Client: The target is a DUF2442 domain-containing protein from Algoriphagus, and the binder is an antibody Fv with a heavy chain (HC) and a light chain (LC).
Target sequence: MERVKKIELIREKTIEFEFSDGSKSQIDFDKFLGDSTLTNPLNQSDYFAQVKIYEDGRGIYWPNGLDFCADFLKRSSFDIHISQFQAT
Starting design, HC and LC: VH: EVQLVESGGGLVQPGGSLRLSCATSGFIFRYKEMSWVRQPPGKALEWLGFINPPSKGSTTEYSASVKGRFSISRDNSQSILYLQMNTLRAEDSATYYCARSSTGNDELDYWGQGTSVTVSS VL: DIVMTQSPSSLAVSAGEKVTMSCKSSQSVIDDDDGSNDLAWYQQKPGQSPKLLIYWASTRDSGVPDRFTGSGSGTDFTLTINGVQAEDLAVYYCKQYYSGSTFGGGTKLELK

Computed backbone of the complex, before any changes:
């Protein structure tokens, strides 16, 4: 079971994750922006920046209750070439 | 790479003032809560205060030991954190560190190298 | 203000030994909403800036060796180093971040 250990906002709507197995990957959250009550606030950068990690690392969440579980985040970020992304 | 570099330390007379700067790079400064921490020679770390991001109004909180004498401010366009120290006393002599809070868990995950302040006549 | 008391103030051990140090808060640091402990441990090696080791009382920060274990809840906390190594020579500080922040007085680890 994968856990989120650390997150970093590296660009507008892009979060870099470190998981419990030590792997790092990036997710561009543009694909999750929308007009629903839960997703619409993510369109505002200052709101997006309020993301937090659950204490047990099971996922990330925002103040309005929108969350993403760690397993989903790991699967969504999987890319054979993730090591070719340079953290800067 | 995340970098924090303090500057502005030096020798100052009791009752004097000094402004410290913390130049930052490698992260989005305006999203981060930032803190100042000091350490007198041979003594324990002492948290001095923090400043919230502009999205939370850039509000500040201070330890009782410096409240009213020190103020924290930020220049989000230049990514610089400041500590204004007024009415300095001998017990303010210390190494001063800036530190940032991590996204998601709010603990101080990156620290500068520190700048030395000596208050002496 | 929340007072943080660390003990012992210093200790000396041989490489490979188990070290335990204590941190006690004057009041509970359990977050009212999520039940997490707002307690962190920092390592400061001679001549260096502090480094975050542990947050939420027991969660290791990125890159921290698993020989470092944080435990405890509420007011009583422990940092354990299982198999001390030479590079662990440092002062260890606990810090509460429940209300403002307060560091403990530190525990200095020396190797025999």
């Amino acid at each position: 079971m994968e856990r989120v250990k650390k997150i970093e906002l590296i660009r507008e709507k892009t979060i870099e994750f470190e998981f419990s197995d030590g792997s790092k990957s990036q997710i561009d959250f543009d694909k999750f922006l929308g007009d629903s009550t839960l997703t619409n606030p993510l369109n505002q950068s200052d709101y997006f920046a309020q993301v937090k990690i659950y204490e047990d690392g099971r996922g990330i969440y925002w103040p309005n209750g929108l969350d993403f579980c760690a397993d989903f985040l790991k699967r969504s970020s999987f890319d054979i070439h993730i090591s070719q992304f340079q953290a800067t | 790479e995340v970098q924090l570099v303090e500057s502005g330390g030096g020798l100052v007379q009791p009752g004097g003032s000094l402004r410290l700067s913390c130049a930052t790079s490698g992260f989005i400064f305006r999203y981060k809560e930032m803190s100042w921490v000091r350490q007198p020679p041979g003594k324990a770390l002492e948290w001095l205060g923090f400043i919230n991001p502009p999205s939370k109004g850039s509000t500040t909180e201070y330890s009782a030991s410096v409240k009213g004498r020190f103020s924290i401010s930020r220049d989000n366009s230049q990514s610089i954190l400041y500590l204004q120290m007024n009415t300095l006393r001998a017990e303010d002599s210390a190494t001063y560190y800036c530190a940032r809070s991590s996204t998601g868990n709010d603990e101080l995950d990156y620290w500068g190298q520190g700048t030395s302040v000596t208050v002496s006549s | 203000d929340i007072v943080m008391t660390q003990s012992p103030s210093s200790l000396a051990v041989s490489a490979g030994e188990k070290v335990t140090m204590s941190c006690k808060s004057s009041q509970s640091v359990i977050d009212d909403d999520d039940g997490s402990n707002d307690l962190a441990w920092y390592q400061q090696k001679p001549g260096q800036s502090p480094k975050l080791l542990i947050y939420w009382a027991s969660t290791r920060d990125s890159g921290v060796p698993d020989r470092f274990t944080g435990s405890g809840s509420g007011t009583d906390f422990t940092l354990t180093i299982n198999g001390v190594q030479a590079e662990d020579l440092a002062v260890y500080y606990c810090k509460q971040y429940y209300s403002g922040s307060t560091f403990g007085g530190g525990t200095k680890l020396e190797l025999k």
Structures and binding effects alike are computed here, not measured, and they may be wrong. The first round makes the edit LC T59E, in CDR-L2. What does T59 do before the change, and how does E59 fare? I'm numbering straight along each chain, not by an antibody scheme.

Consultant: T59 has no steady contact with the target. The calculation neither favors nor disfavors the edit, so the starting design stays the best design so far. E59 does gain a modelled salt bridge with target R3, a sensible pairing of opposite charges. Probably the gain is offset by what the charges give up in water.

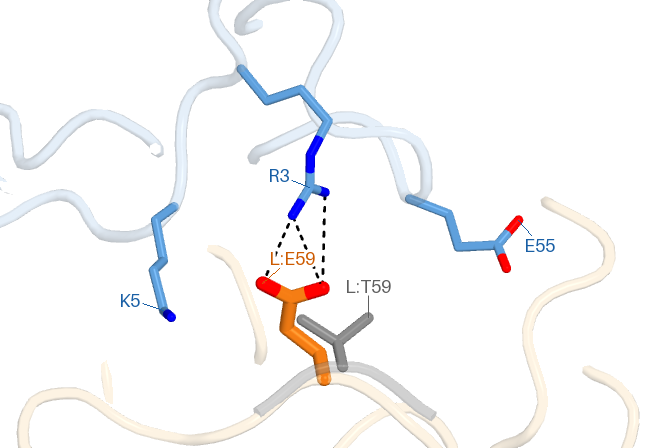
LC T59E, with the old side chain in gray, the new one in orange and target residues R3, K5 and E55 in blue. Throughout, dashed lines are the polar contacts of just the one model drawn; some don't hold up in repeat predictions, and the text doesn't count them.

Client: The next round joins two edits, HC S55N/LC S36Q. S55, in CDR-H2, packs against target D46, and S36, in CDR-L1, packs against target E55. What happens with the longer amides?

Consultant: The pair is disfavored by the calculation, and neither edit is kept. The model can't place N55 or Q36 reliably, so their new contacts are unknown. Both are bulkier than serine, and either spot may lack room, but the round can't say which edit does the harm.

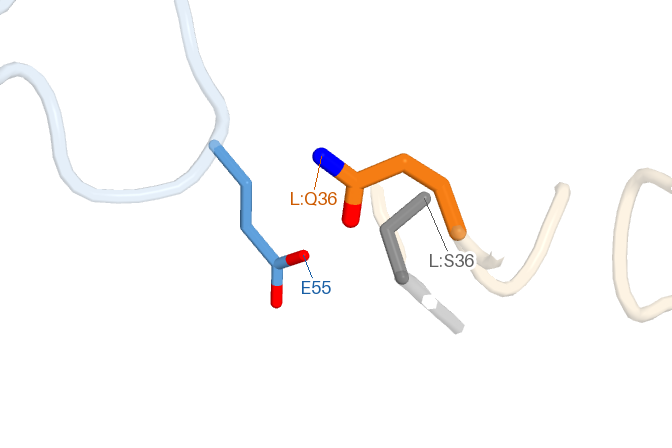
LC S36Q beside target residue E55.

Client: Now HC Y31N/HC D109E. What do those two residues do beforehand?

Consultant: Y31, in CDR-H1, packs on target L9 and A49. D109, in CDR-H3, forms a salt bridge with target K6, though it also sits near E8, which carries the same charge. Changing both is strongly disfavored, and the best design so far is unchanged. Neither new side chain gets a dependable position. A likely factor is that polar N31 is a poor match for greasy L9 and A49; D109E keeps its charge but is longer, and its share of the loss can't be separated.

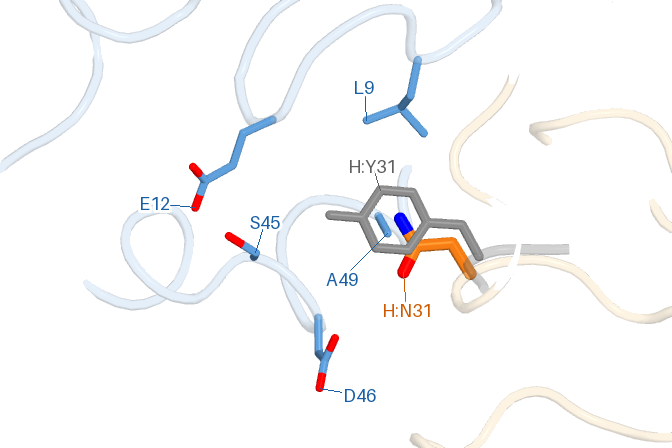
HC Y31N near target residues L9, E12, S45, D46 and A49.

Client: Position 31 comes up again, this time as HC Y31D/LC R60M. Y31 still packs on L9 and A49, while R60, in CDR-L2, only grazes target K5. Does a charged residue do any better at 31?

Consultant: It doesn't appear to: the calculation disfavors this pair too, and both edits are dropped. D31 and M60 are left without a trustworthy placement. A negative charge suits the greasy L9 and A49 badly, which may explain part of the result, although M60 also removes a positive charge and could contribute.

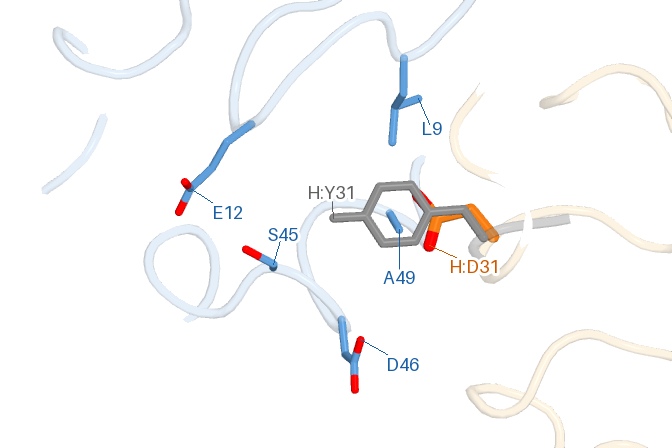
HC Y31D near target residues L9, E12, S45, D46 and A49.

Client: Then a single edit, HC D106V, in CDR-H3. D106 has a salt bridge with target K52. What does losing that charge cost?

Consultant: Very little, by prediction. The design comes out about level with the best so far, which keeps D106. V106 can't pair with K52 and finds no steady contact of its own. The inference is that this salt bridge adds little to the predicted binding.

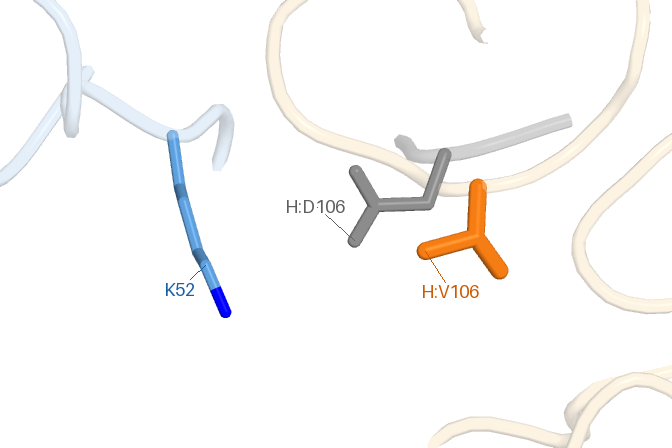
HC D106V near target residue K52.

Client: What about LC D34K, in CDR-L1, which reverses a charge?

Consultant: D34 touches target E55 only lightly. Reversing its charge leaves the prediction roughly where it was, and D34 stays. K34 lightly touches target Y61 instead. With such slight contact before and after, a small effect is unsurprising.

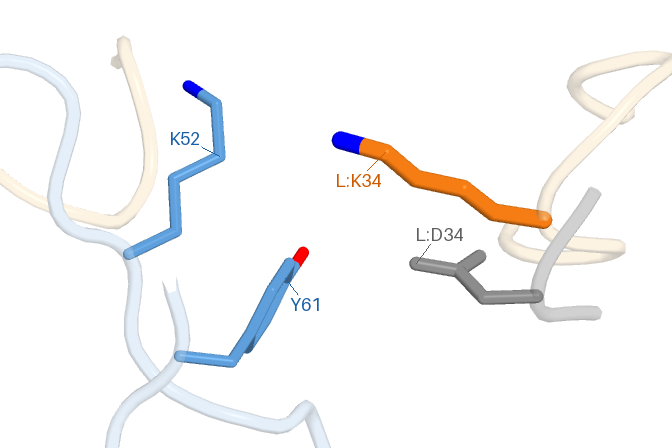
LC D34K near target residues K52 and Y61.

Client: The next round is HC K32H, in CDR-H1. K32 forms a salt bridge with target E8. Is histidine a fair exchange?

Consultant: The edit is favored by the calculation, and H32 is carried forward into the new best design so far. The contacts don't explain why: H32 only brushes E8, the salt bridge is gone, and HC K56 now lies near target K52, a pairing of like charges. One thing to note is that HC R100 also pairs with E8 in the starting model, so K32 was not that residue's only partner.

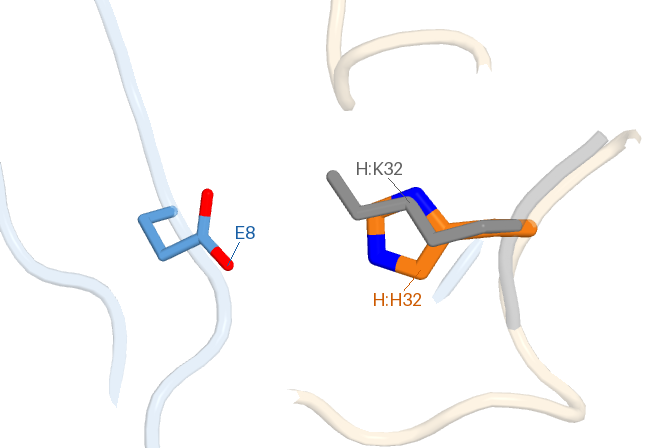
HC K32H near target residue E8.

Client: With H32 in place, the round returns to position 55 with HC S55G. The serine packs on D46. What does removing its side chain do?

Consultant: It is strongly favored, and G55 joins H32 in the best design so far. G55 itself only skims D46 and Q50. Around it, though, HC Y31 now also packs on target S45, and HC K56 packs on Q50. Perhaps the smaller residue lets its neighbors settle closer.

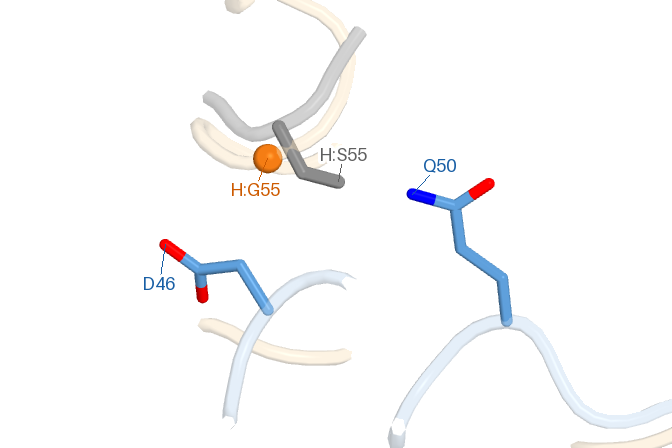
HC S55G near target residues D46 and Q50.

Client: Close by in CDR-H2, the next edit is HC P53Q. Does P53 do anything at the interface?

Consultant: It has no steady contact with the target. Glutamine there is neither favored nor disfavored, so P53 remains. Q53 reaches D46, A49 and Q50, but only lightly, and contacts that weak probably count for little.

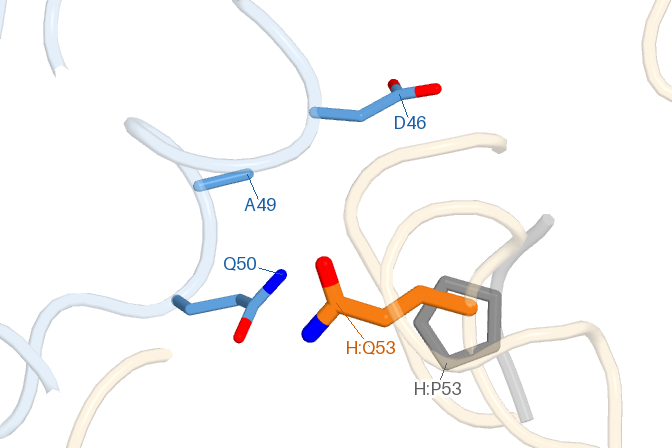
HC P53Q near target residues D46, A49 and Q50.

Client: Next come two CDR-H3 edits together, HC S102A/HC T103I. S102 has no steady contact, while T103 packs on target I7 and L9. Does a greasier residue at 103 help?

Consultant: Not noticeably. The pair lands about even with the best design so far, and neither edit is adopted. I103 packs on the same I7 and L9, and A102 still has no steady contact. Isoleucine is a natural match for those two residues, but threonine seems to serve about as well.

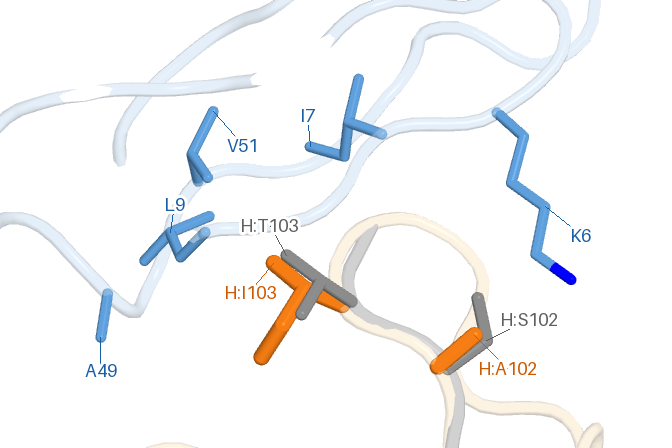
HC T103I and HC S102A near target residues K6, I7, L9, A49 and V51.

Client: Two residues along, the edit is HC N105S. What is at stake there?

Consultant: No steady contact is at stake, since N105 makes none. The prediction barely moves, and N105 is retained. S105 is equally detached, although the backbone of LC R60 now hydrogen-bonds to target K5. That extra bond brings no visible benefit in the calculation.

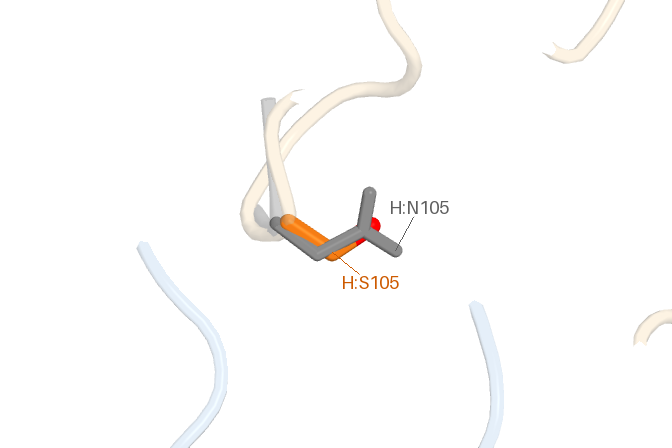
HC N105S, with no target residue close enough to be drawn.

Client: The next round combines HC P53Q/HC S102A. Neither original residue has a steady contact. Do the two edits add up to something?

Consultant: They don't: the combination is on a par with the best design so far, which carries neither. Q53 again lightly touches D46, A49 and Q50, and A102 again has no steady contact. Both positions appear tolerant.

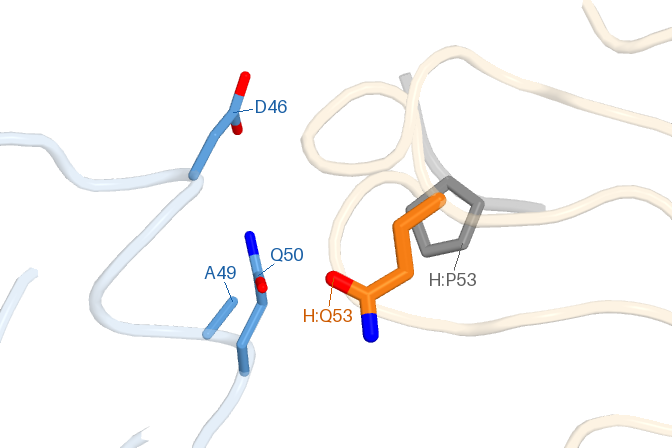
HC P53Q, from the round that also includes HC S102A, near target residues D46, A49 and Q50.

Client: And HC S102G, on its own?

Consultant: S102 starts without a steady contact, and the calculation sees no real difference with glycine, so S102 stays. G102 has no steady contact either. With little side chain to gain or lose at this spot, that fits.

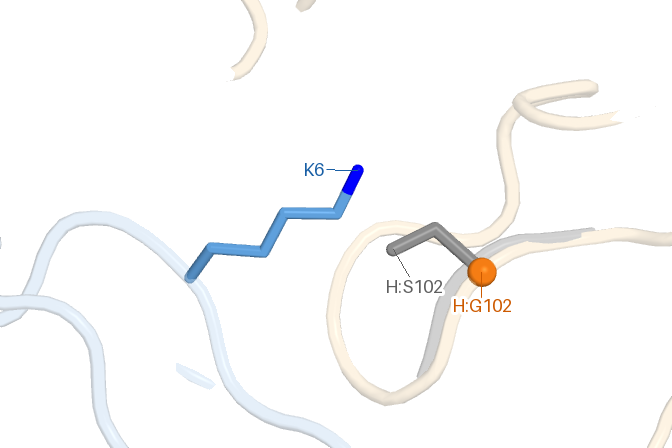
HC S102G near target residue K6.

Client: Back to CDR-L1 with LC D34S/LC S36A. In the current best, D34 lightly touches Y61 and S36 packs on E55. What changes?

Consultant: Hardly anything in the prediction, and both original residues are kept. S34 lightly touches E55, and A36 packs on E55 as the serine does. Alanine is about the same size as serine, so keeping that contact is plausible.

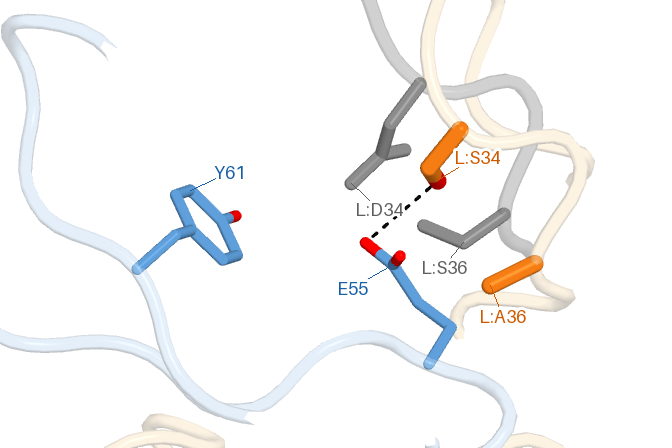
LC S36A and LC D34S near target residues E55 and Y61.

Client: Then LC S36G, which removes that side chain entirely. Does the contact with E55 survive?

Consultant: In a different form, and the overall result is again neutral, so S36 stays. The backbone of G36 hydrogen-bonds to E55. LC D34 now packs on E55 as well, but D34 and D31 both bring negative charge close to that negative residue. The gain and the repulsion may roughly cancel.

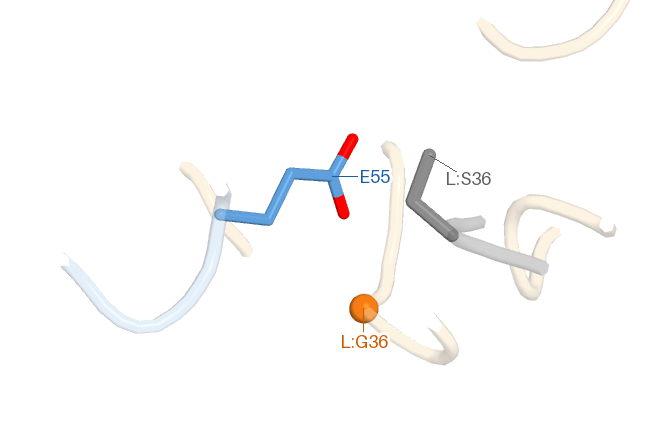
LC S36G near target residue E55.

Client: HC Y110W, in CDR-H3, swaps one large aromatic for another. What does Y110 touch?

Consultant: Only K6, and faintly. The calculation shows no clear preference for either residue, and Y110 remains. W110 loses even that faint touch, so there is little contact here to improve or spoil.

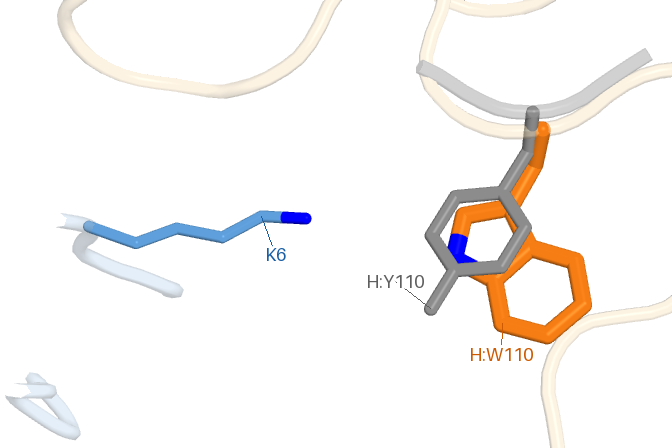
HC Y110W near target residue K6.

Client: The next round is HC Y31T/LC Y55L. Y31 packs on L9, S45 and A49. Y55, a framework residue, uses its side chain to hydrogen-bond to the backbone of K5. Can both tyrosines go?

Consultant: They can: the pair is favored, and T31 and L55 join H32 and G55 in the best design so far. T31 still packs on L9 and A49, while L55 has no steady contact. HC I28 gains packing on L9, and the R60 backbone bonds to K5. In exchange, T103 loses L9 and S36 loses E55. Threonine is small but partly greasy, which may be why it holds on to L9 and A49. How the benefit divides between the two edits is unknown.

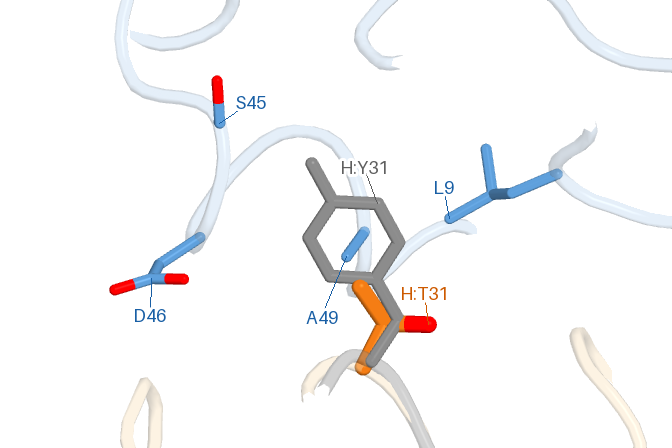
HC Y31T near target residues L9, S45, D46 and A49.

Client: Now HC R30L/HC G55D. R30 has a salt bridge with D46, and G55 lightly touches D46 and Q50. What follows?

Consultant: The pair is strongly disfavored, and R30 and G55 both stay. Neither L30 nor D55 is placed with any confidence. Leucine can't offer D46 a positive charge, and aspartate would bring a second negative charge near it. Either could hurt, and the round doesn't separate them.

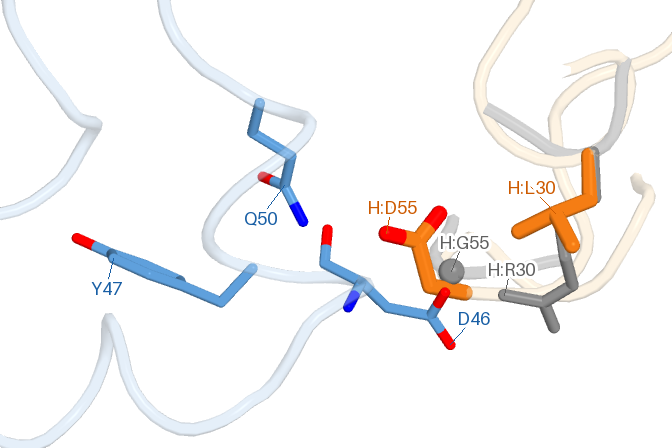
HC G55D and HC R30L, laid onto the earlier design's pose, near target residues D46, Y47 and Q50.

Client: So which design finishes on top?

Consultant: The one with HC Y31T, HC K32H, HC S55G and LC Y55L, strongly favored over the start by the calculation.
Final design, HC and LC: VH: EVQLVESGGGLVQPGGSLRLSCATSGFIFRTHEMSWVRQPPGKALEWLGFINPPGKGSTTEYSASVKGRFSISRDNSQSILYLQMNTLRAEDSATYYCARSSTGNDELDYWGQGTSVTVSS VL: DIVMTQSPSSLAVSAGEKVTMSCKSSQSVIDDDDGSNDLAWYQQKPGQSPKLLILWASTRDSGVPDRFTGSGSGTDFTLTINGVQAEDLAVYYCKQYYSGSTFGGGTKLELK

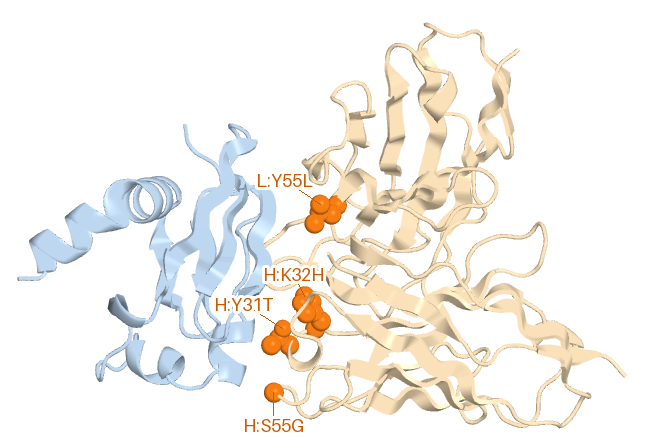
The whole final complex, with the target in pale blue, the binder in pale orange and the side chains that differ from the start as orange spheres.

Client: What does this target want from a binder?

Consultant: The predictions favor a binder that answers a patch of mixed charge with a greasy strip inside it. On HC, R30 supplies a positive charge for D46, and R100 does the same for E8. D109 gives K6 a negative partner, as does LC D61. The only edits tried at R30 and D109 came in strongly disfavored pairs, and R100 and D61 were never varied, so keeping all four is the cautious choice.

The greasy strip is L9 and A49, with I7 and I10 nearby. HC I28 packs there, and position 31 wants a side chain that can do likewise: threonine is in the favored pair, while asparagine and aspartate both appear in disfavored ones. At 103, threonine and isoleucine look equivalent.

Position 55 on HC seems to want almost no side chain. Glycine alone is strongly favored over serine, and the pairs bringing in asparagine or aspartate both lose ground. Histidine is preferred to lysine at 32, for reasons the contacts don't show.

On LC, W56 packs on E55 and S62 hydrogen-bonds to E18, both untested. At 36, alanine and glycine are tolerated, while glutamine appears only in a disfavored pair. Leucine at 55 is acceptable alongside T31, but its own effect is unknown.

Elsewhere, the edits tried at HC 53, 102, 105, 106 and 110, and at LC 34 and 59, hardly matter to the prediction. Even an added or lost salt bridge can leave it level, so a new contact is no guarantee of better predicted binding.